# Refining a minibinder against OIG-1

The target is the *Caenorhabditis* immunoglobulin domain-containing protein OIG-1: MFSELRILRDILLLCFLSVGINAKSSHIEDLDFTDHTNGSPKISRSSYFKQDFRLGYKLKLFCESSGNPRPQIVWYHRGVEVNPDHNRTIRFSIHGDTVSSHLEVDPTSIGDKGEYECVATNLKGSRVKKFLTDYQY

The starting design is a 74-residue minibinder: DSEFKQRPGESDEQYDARMLRFFPSMIRRLMRVRGNPNYESSPALRAKYKRLKKRLKRAHKIYLKRAAEREAAQ

A model of the two together, with the target as the first chain:
């Protein structure tokens, strides 16, 4: 009886800690704007959270989302929408209900470090994947 | 909130277009607030973010309810 209650308590504590850790360290915790409805966007594949780069070389970020209707992807850097320019390229690929996107910064400079976000949106909701970048010489 | 409902005389296409402009606009505002370097140290910015997020979530609820009503009427 006592060991069963202790085991249940420990399982509940581990579940609670796991949820808490995901909520604090999760790269998506603050930007999930929707209830999980049928067809709302999901991030199916992406680059890993930490994406460091060598100064003057390229930074590549990848994000893929599925949903019905098919989502649109928009890139942000430090809360500002990333638009294509002379050293920033954004490419999209479409397969059915799925869209994928690469953000490429080449050449990079010191100002290209920090938080990036890919935001996938359709009429049913939005989903965000966060990335943290830093440079090396 | 009557601003998120389909208006009298507004076609389905007009309503969808208005909301398709609204959702990305609101997301841009949310991202700008969240990306402010003072966000973590400013209770006011965190409160603004919460208000905008609630408003966006309510707008999605209202839009999805109307979309479901249109689907059922087909």
């Amino acid at each position: 009886m006592f060991s069963e209650l202790r085991i249940l308590r420990d399982i509940l504590l581990l579940c609670f800690l796991s949820v808490g850790i995901n909520a604090k360290s999760s790269h998506i915790e603050d930007l999930d704007f929707t209830d999980h409805t049928n067809g709302s966007p999901k991030i199916s594949r992406s680059s890993y959270f930490k994406q460091d780069f060598r100064l003057g070389y390229k930074l590549k970020l990848f994000c893929e989302s599925s949903g019905n209707p098919r989502p649109q992807i928009v890139w942000y850097h430090r809360g500002v929408e990333v638009n294509p320019d002379h050293n920033r390229t954004i490419r999209f690929s479409i397969h059915g209900d799925t869209v994928s996107s690469h953000l490429e910064v080449d050449p990079t400079s010191i100002g290209d470090k920090g938080e990036y976000e890919c935001v996938a949106t359709n009429l049913k909701g939005s989903r965000v994947k966060k990335f943290l970048t830093d440079y090396q010489y | 909130d009557s601003e998120f409902k389909q208006r009298p005389g507004e076609s389905d296409e007009q309503y969808d277009a208005r909301m398709l402009r609204f959702f990305p606009s609101m997301i841009r505002r949310l991202m700008r607030v969240r990306g402010n370097p003072n966000y973590e140290s400013s209770p006011a910015l965190r409160a603004k973010y919460k208000r905008l997020k609630k408003r966006l979530k309510r707008a999605h609820k209202i839009y999805l309810k109307r979309a479901a009503e249109r689907e059922a009427a087909q």

Two binder helices meet a site made of strands and loops. The first lies against target Tyr76, Val119, Thr121 and Leu123, while the second reaches target Phe33 and the stretch from Leu123 to Gly125. All structures and binding effects described here are computed predictions, not measurements.

## Round 1: Methionine 31 to phenylalanine

Binder Met31, in the first helix, nestles among target Leu31, Tyr76, Gly79, Glu117 and Val119. Phenylalanine is strongly disfavored by the calculation, which finds no reliable placement for the binder. A rigid ring may fit poorly where a flexible chain can bend.

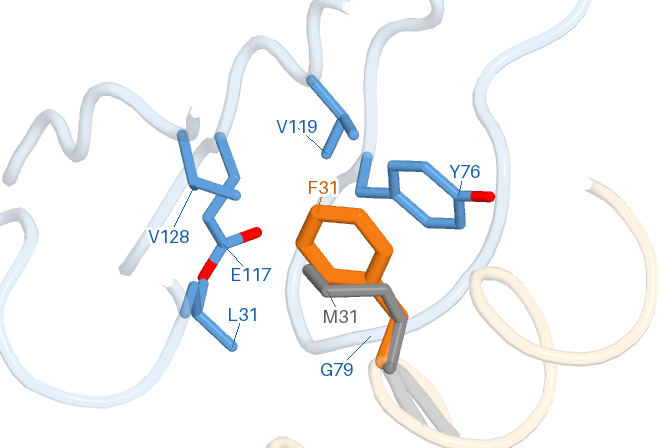
Methionine 31 (gray) to phenylalanine (orange), overlaid on the earlier pose, with target residues including Tyr76 and Val119 in blue. In every panel, a dashed line is a polar contact in that particular model; the text goes by what most predictions agree on, which may be fewer bonds.

## Round 2: Lysine 57 to asparagine

Binder Lys57, in the second helix, only grazes target Phe33. The calculation disfavors asparagine, and the docking becomes uncertain. So faint a contact explains little, though asparagine's low helix propensity may contribute.

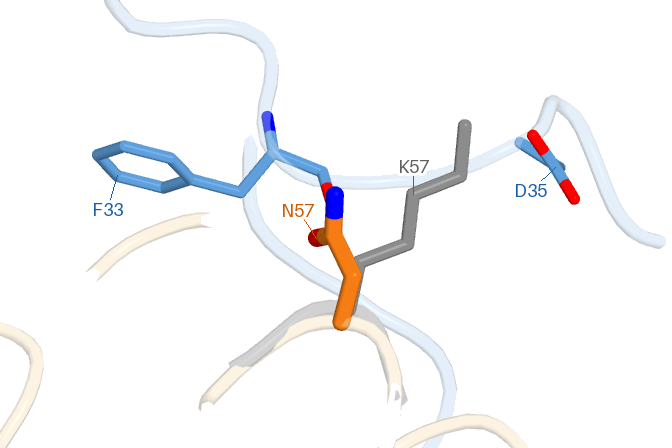
Lysine 57 to asparagine, overlaid on the earlier pose, with target Phe33 and Asp35.

## Round 3: Methionine 31 to lysine

This mutation puts a charge where binder Met31 meets target Leu31, Tyr76, Glu117 and Val119. It is strongly disfavored, and no dependable complex emerges. Lysine is flexible too, but burying its charge probably costs more than target Glu117 can repay.

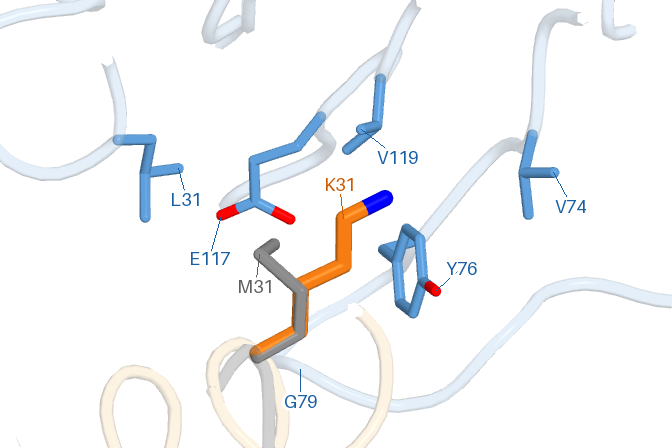
Methionine 31 to lysine, overlaid on the earlier pose, with target Tyr76, Glu117 and Val119.

## Round 4: Arginine 28 to lysine

Binder Arg28, in the first helix, rests against target Tyr76. Lysine is strongly favored by the calculation and is carried forward.

Lys28 forms a salt bridge with target Glu81. Elsewhere, binder Arg34 meets target His27, and target Asp30 gains a contact with binder Tyr49 and a salt bridge with binder Lys53. Since the mutation preserves charge, the benefit probably lies in geometry: the shorter side chain may place its charge better for pairing.

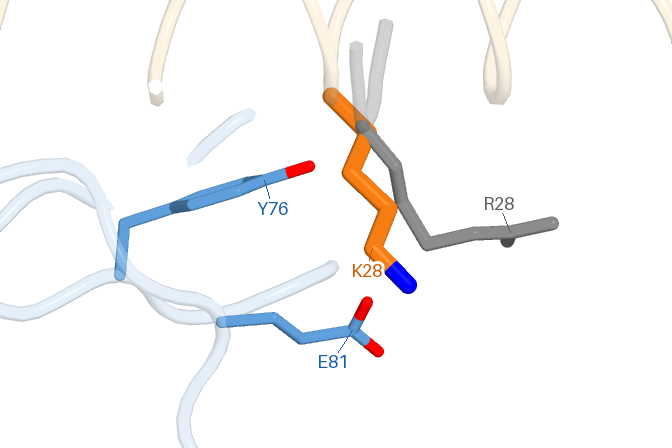
Arginine 28 to lysine, with target Tyr76 and Glu81.

## Round 5: Methionine 31 to alanine

In the best design so far, binder Met31 touches target Leu31, Tyr76, Gly79 and Glu117. Alanine is heavily disfavored, leaving the binder without a convincing position. Alanine suits helices well, so the likely problem is the space its methyl group leaves unfilled.

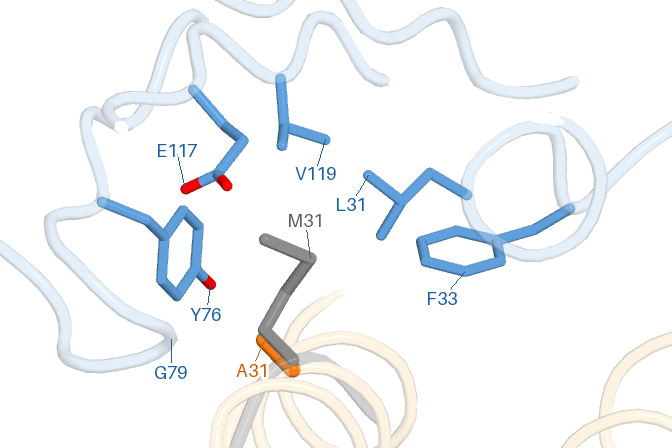
Methionine 31 to alanine, overlaid on the earlier pose, with target Leu31, Tyr76 and Glu117.

## Round 6: Isoleucine 27 to threonine

Binder Ile27, a helical turn from Met31, covers target Val119 and Thr121. The calculation strongly disfavors threonine and cannot place the variant reliably. Both residues branch at the beta carbon, which suggests that this strand surface needs isoleucine's greater nonpolar bulk.

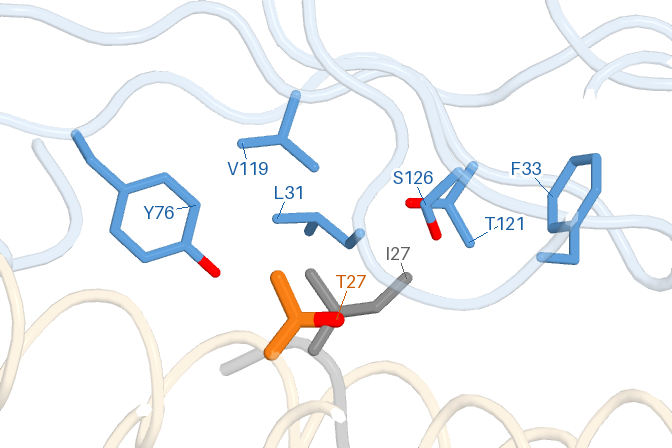
Isoleucine 27 to threonine, with target Phe33, Val119 and Thr121.

## Round 7: Leucine 64 to isoleucine

Binder Leu64, in the second helix, leans on target Lys124. Its isomer is disfavored. Ile64 keeps that contact and adds target Thr37, but the binder shifts and its Arg34 leaves target His27. Branching nearer the backbone may alter how the helix sits, outweighing the added contact.

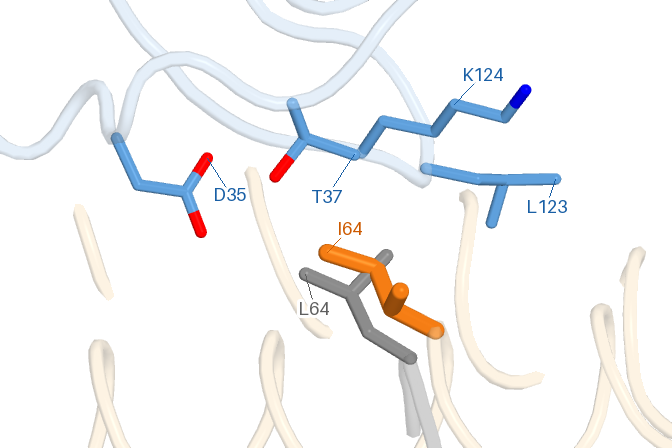
Leucine 64 to isoleucine, with target Thr37 and Lys124.

## Round 8: Lysine 28 to methionine

Binder Lys28 pairs with target Glu81, and methionine offers a similar shape without the charge. The mutation is strongly disfavored, with no trustworthy docking. Loss of the salt bridge is the simplest explanation.

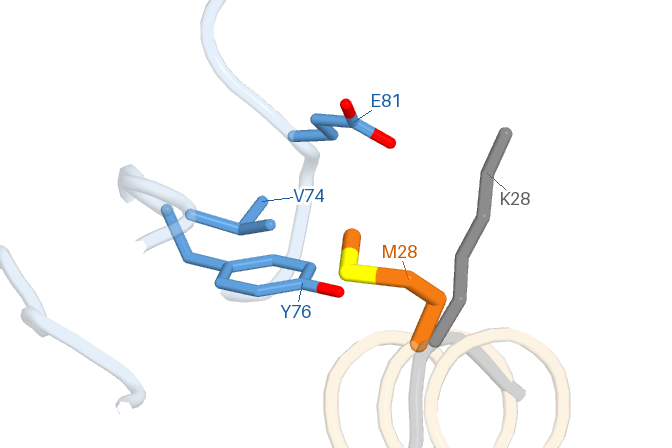
Lysine 28 to methionine, overlaid on the earlier pose, with target Tyr76 and Glu81.

## Round 9: Tyrosine 63 to threonine

Binder Tyr63, in the second helix, lies against target Leu123. Threonine is disfavored by a wide margin, and the arrangement of the complex becomes uncertain. A short, beta-branched side chain probably cannot cover the leucine as the ring does.

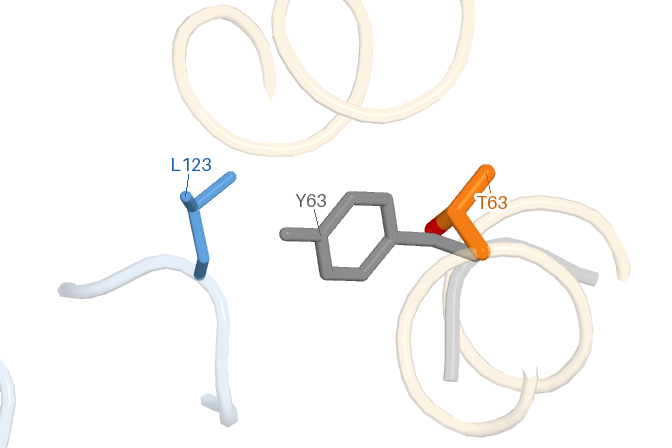
Tyrosine 63 to threonine, overlaid on the earlier pose, with target Leu123.

## Round 10: Methionine 31 to leucine

Leucine keeps the nonpolar character and approximate volume of binder Met31 beside target Leu31, Tyr76, Gly79 and Glu117. The calculation strongly disfavors it and yields no credible pose. Shape appears to matter here, since a forked side chain lacks methionine's slender reach.

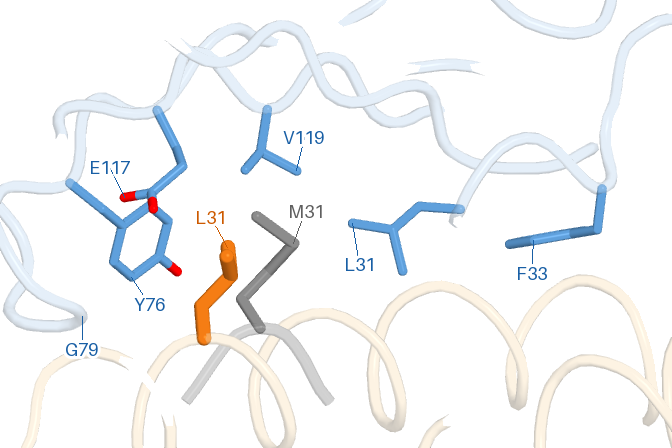
Methionine 31 to leucine, with target Leu31, Tyr76 and Glu117.

## Round 11: Leucine 56 to proline

Binder Leu56 contacts target Phe33 from within the second helix. Proline is disfavored and makes no lasting contact. Binder Arg32 also loses its backbone hydrogen bond to target Gly79, while binder Arg34 and Tyr49 part from target His27 and Asp30, respectively. Proline lacks the amide hydrogen a helix relies on, so distortion could explain these distant losses.

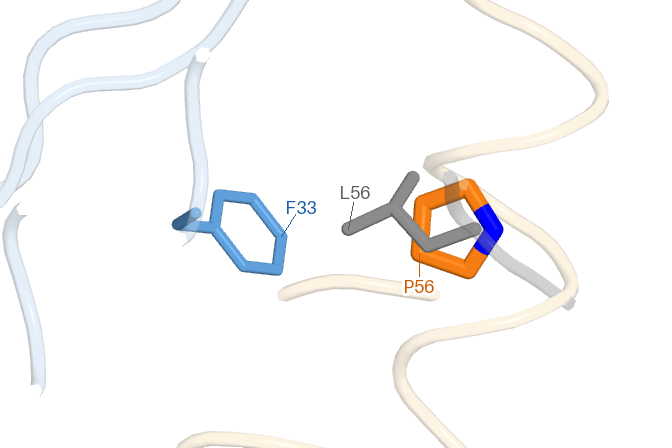
Leucine 56 to proline, with target Phe33.

## Round 12: Glycine 35 to leucine

Binder Gly35, late in the first helix, brushes target Arg78 and Gly79. Leucine is strongly disfavored by the calculation, and the binder finds no well-defined seat. There may be too little room for a side chain so near this target loop.

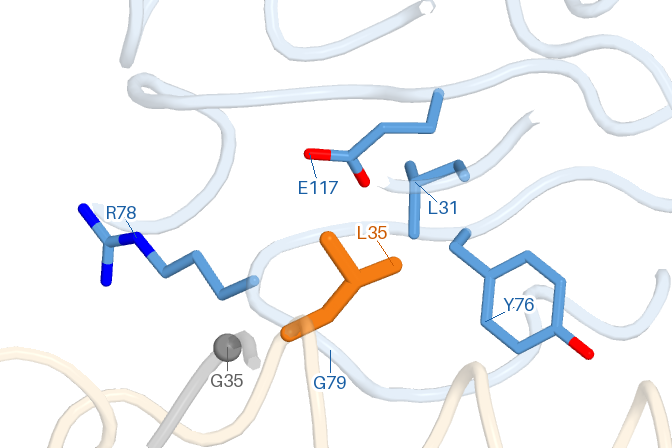
Glycine 35 to leucine, with target Arg78 and Gly79.

## Round 13: Glutamate 40 to alanine

Binder Glu40 sits in a loop and has no persistent target contact. Alanine is neither favored nor disfavored, and is not kept. It too stays clear of the target. Binder Tyr49 gains target Phe33 while binder Lys53 loses its salt bridge to target Asp30, changes that may be minor or may offset each other.

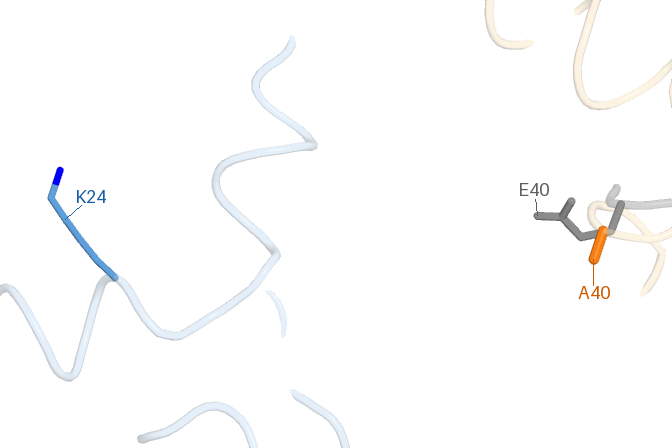
Glutamate 40 to alanine, with target Lys24.

## Round 14: Lysine 28 to leucine

A branched hydrocarbon replaces binder Lys28, the partner of target Glu81. The calculation heavily disfavors the mutation and gives no reliable complex. Like methionine, leucine cannot pair with a carboxylate, which supports the inference that this position needs a well-placed positive charge.

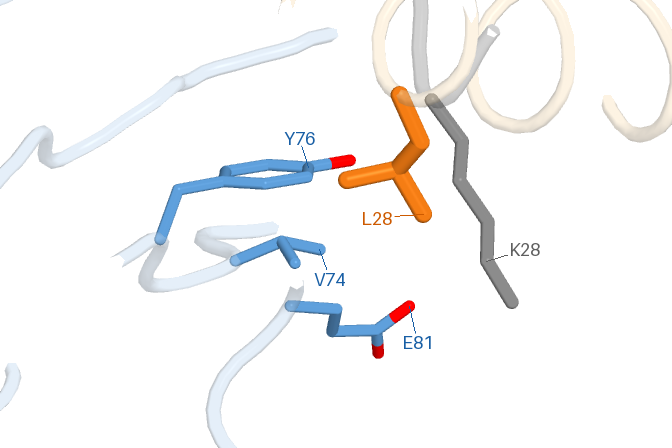
Lysine 28 to leucine, overlaid on the earlier pose, with target Tyr76 and Glu81.

## Round 15: Proline 24 to isoleucine

Binder Pro24, in the first helix, scarcely reaches target Thr121. Isoleucine is favored by the calculation and joins Lys28 in the best design so far.

Ile24 settles against target Thr121, and binder Leu20 gains target Asn122. Binder Lys53 loses its salt bridge to target Asp30, and binder His60 its packing against target Gly125. Better coverage of the strand, perhaps with a more regular helix, seems to outweigh those losses.

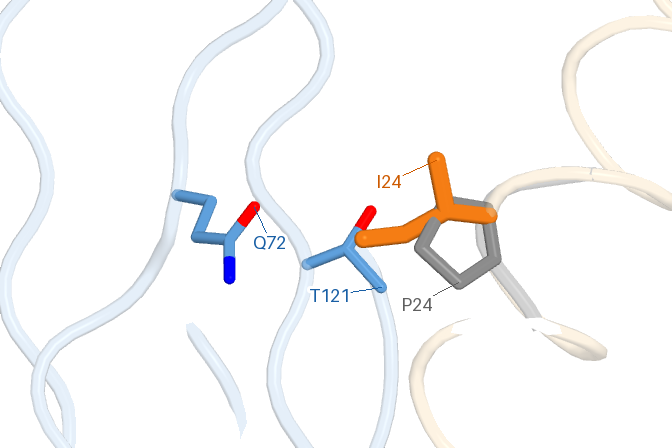
Proline 24 to isoleucine, with target Gln72 and Thr121.

## Round 16: Lysine 53 to valine

Binder Lys53, in the second helix, now only skims target Glu29, Asp30, Asp32 and Phe33. Valine is disfavored. It makes no stable contact, the binder moves, and binder Ile27, Leu30 and Met31 all lose target Phe33. Lysine may help orient this acidic stretch even without a fixed salt bridge, and valine is also a poorer helix former.

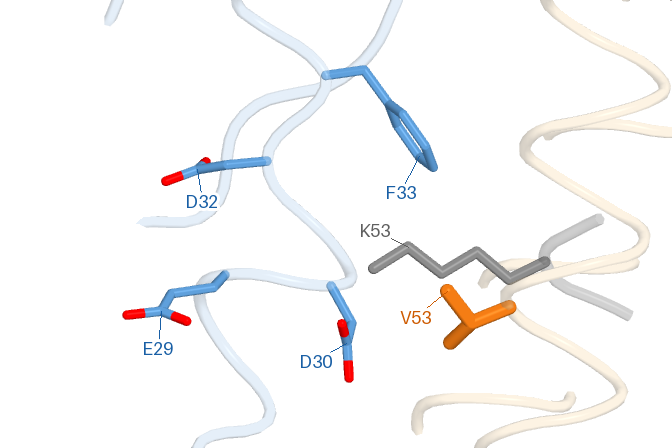
Lysine 53 to valine, with target Glu29, Asp30, Asp32 and Phe33.

## Round 17: Tyrosine 63 to valine

A small nonpolar side chain replaces binder Tyr63 against target Leu123. The calculation disfavors it, although Val63 still touches that leucine. Binder Leu20 gains target Thr121, binder Ile24 gains target Gln72, and binder Lys53 again pairs with target Asp30. However, binder Leu30 and Met31 lose target Phe33. As with threonine, a short, branched residue seems a poor substitute for the broad ring.

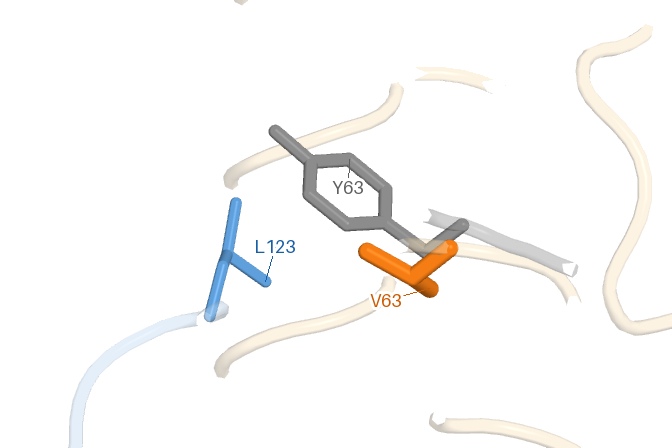
Tyrosine 63 to valine, with target Leu123.

## Round 18: Methionine 31 to phenylalanine

This mutation returns with binder Ile24 and Lys28 in place, where Met31 touches target Phe33, Tyr76, Gly79, Glu117 and Val119. It is again strongly disfavored.

The ring keeps all those partners except target Phe33, but the binder shifts. Binder Leu30 also loses Phe33, and target Asp30 loses both a salt bridge with binder Arg34 and a backbone hydrogen bond from binder Tyr49. The ring apparently fits only at its neighbors' expense.

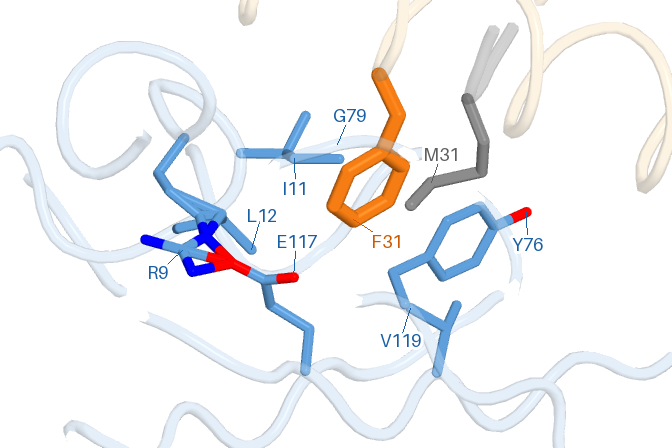
Methionine 31 to phenylalanine, with target Tyr76, Gly79, Glu117 and Val119.

## Round 19: Glycine 35 to asparagine

A polar side chain is added where binder Gly35 lightly meets target Arg78 and Gly79. The mutation is disfavored by the calculation. Asn35 presses against both residues, but the backbone hydrogen bond between binder Arg32 and target Gly79 disappears. Together with the leucine result, this suggests that glycine lets the two backbones approach closely.

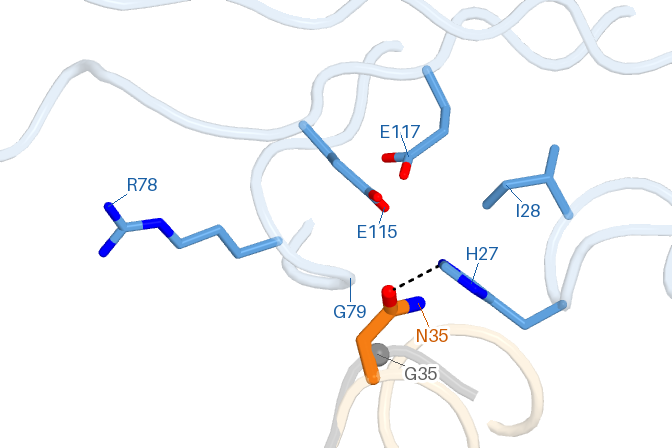
Glycine 35 to asparagine, with target Arg78 and Gly79.

## What OIG-1 wants from a binder

The best design overall carries proline 24 to isoleucine and arginine 28 to lysine. It is strongly favored over the start, and its interface is predicted with confidence.

Its sequence is: DSEFKQRPGESDEQYDARMLRFFISMIKRLMRVRGNPNYESSPALRAKYKRLKKRLKRAHKIYLKRAAEREAAQ

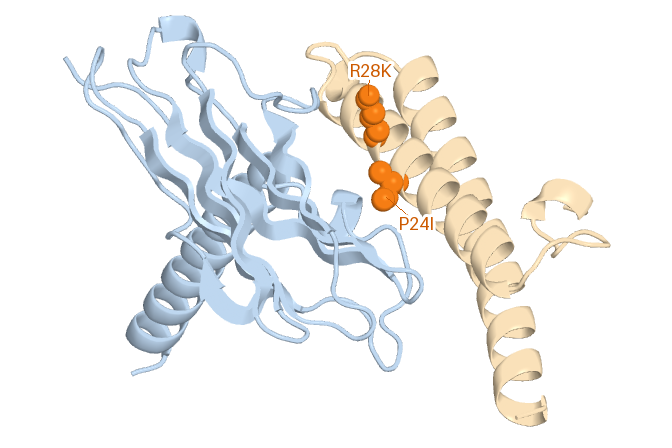
The final complex, with the target pale blue, the binder pale orange, and binder Ile24 and Lys28 as orange spheres.

On the binder's first helix, the predictions favor slender, flexible methionine at 31 against target Tyr76 and Val119, isoleucines at 24 and 27 over target Thr121, and lysine at 28 opposite target Glu81. Glycine is preferred at 35, probably to leave room for the backbone hydrogen bond to target Gly79.

On the second helix, they favor lysine at 53 near the target's acidic stretch, leucine at 56 and lysine at 57 by target Phe33, tyrosine at 63 on target Leu123, and leucine at 64 on target Lys124.

The predictions argue against replacing binder Met31, removing the charge at 28, making 27 smaller and polar, enlarging 35, or putting proline at 56. Beta-branched residues are disfavored at 53, 63 and 64. Added contacts are not enough by themselves, as several variants gain some while losing others and fare worse overall.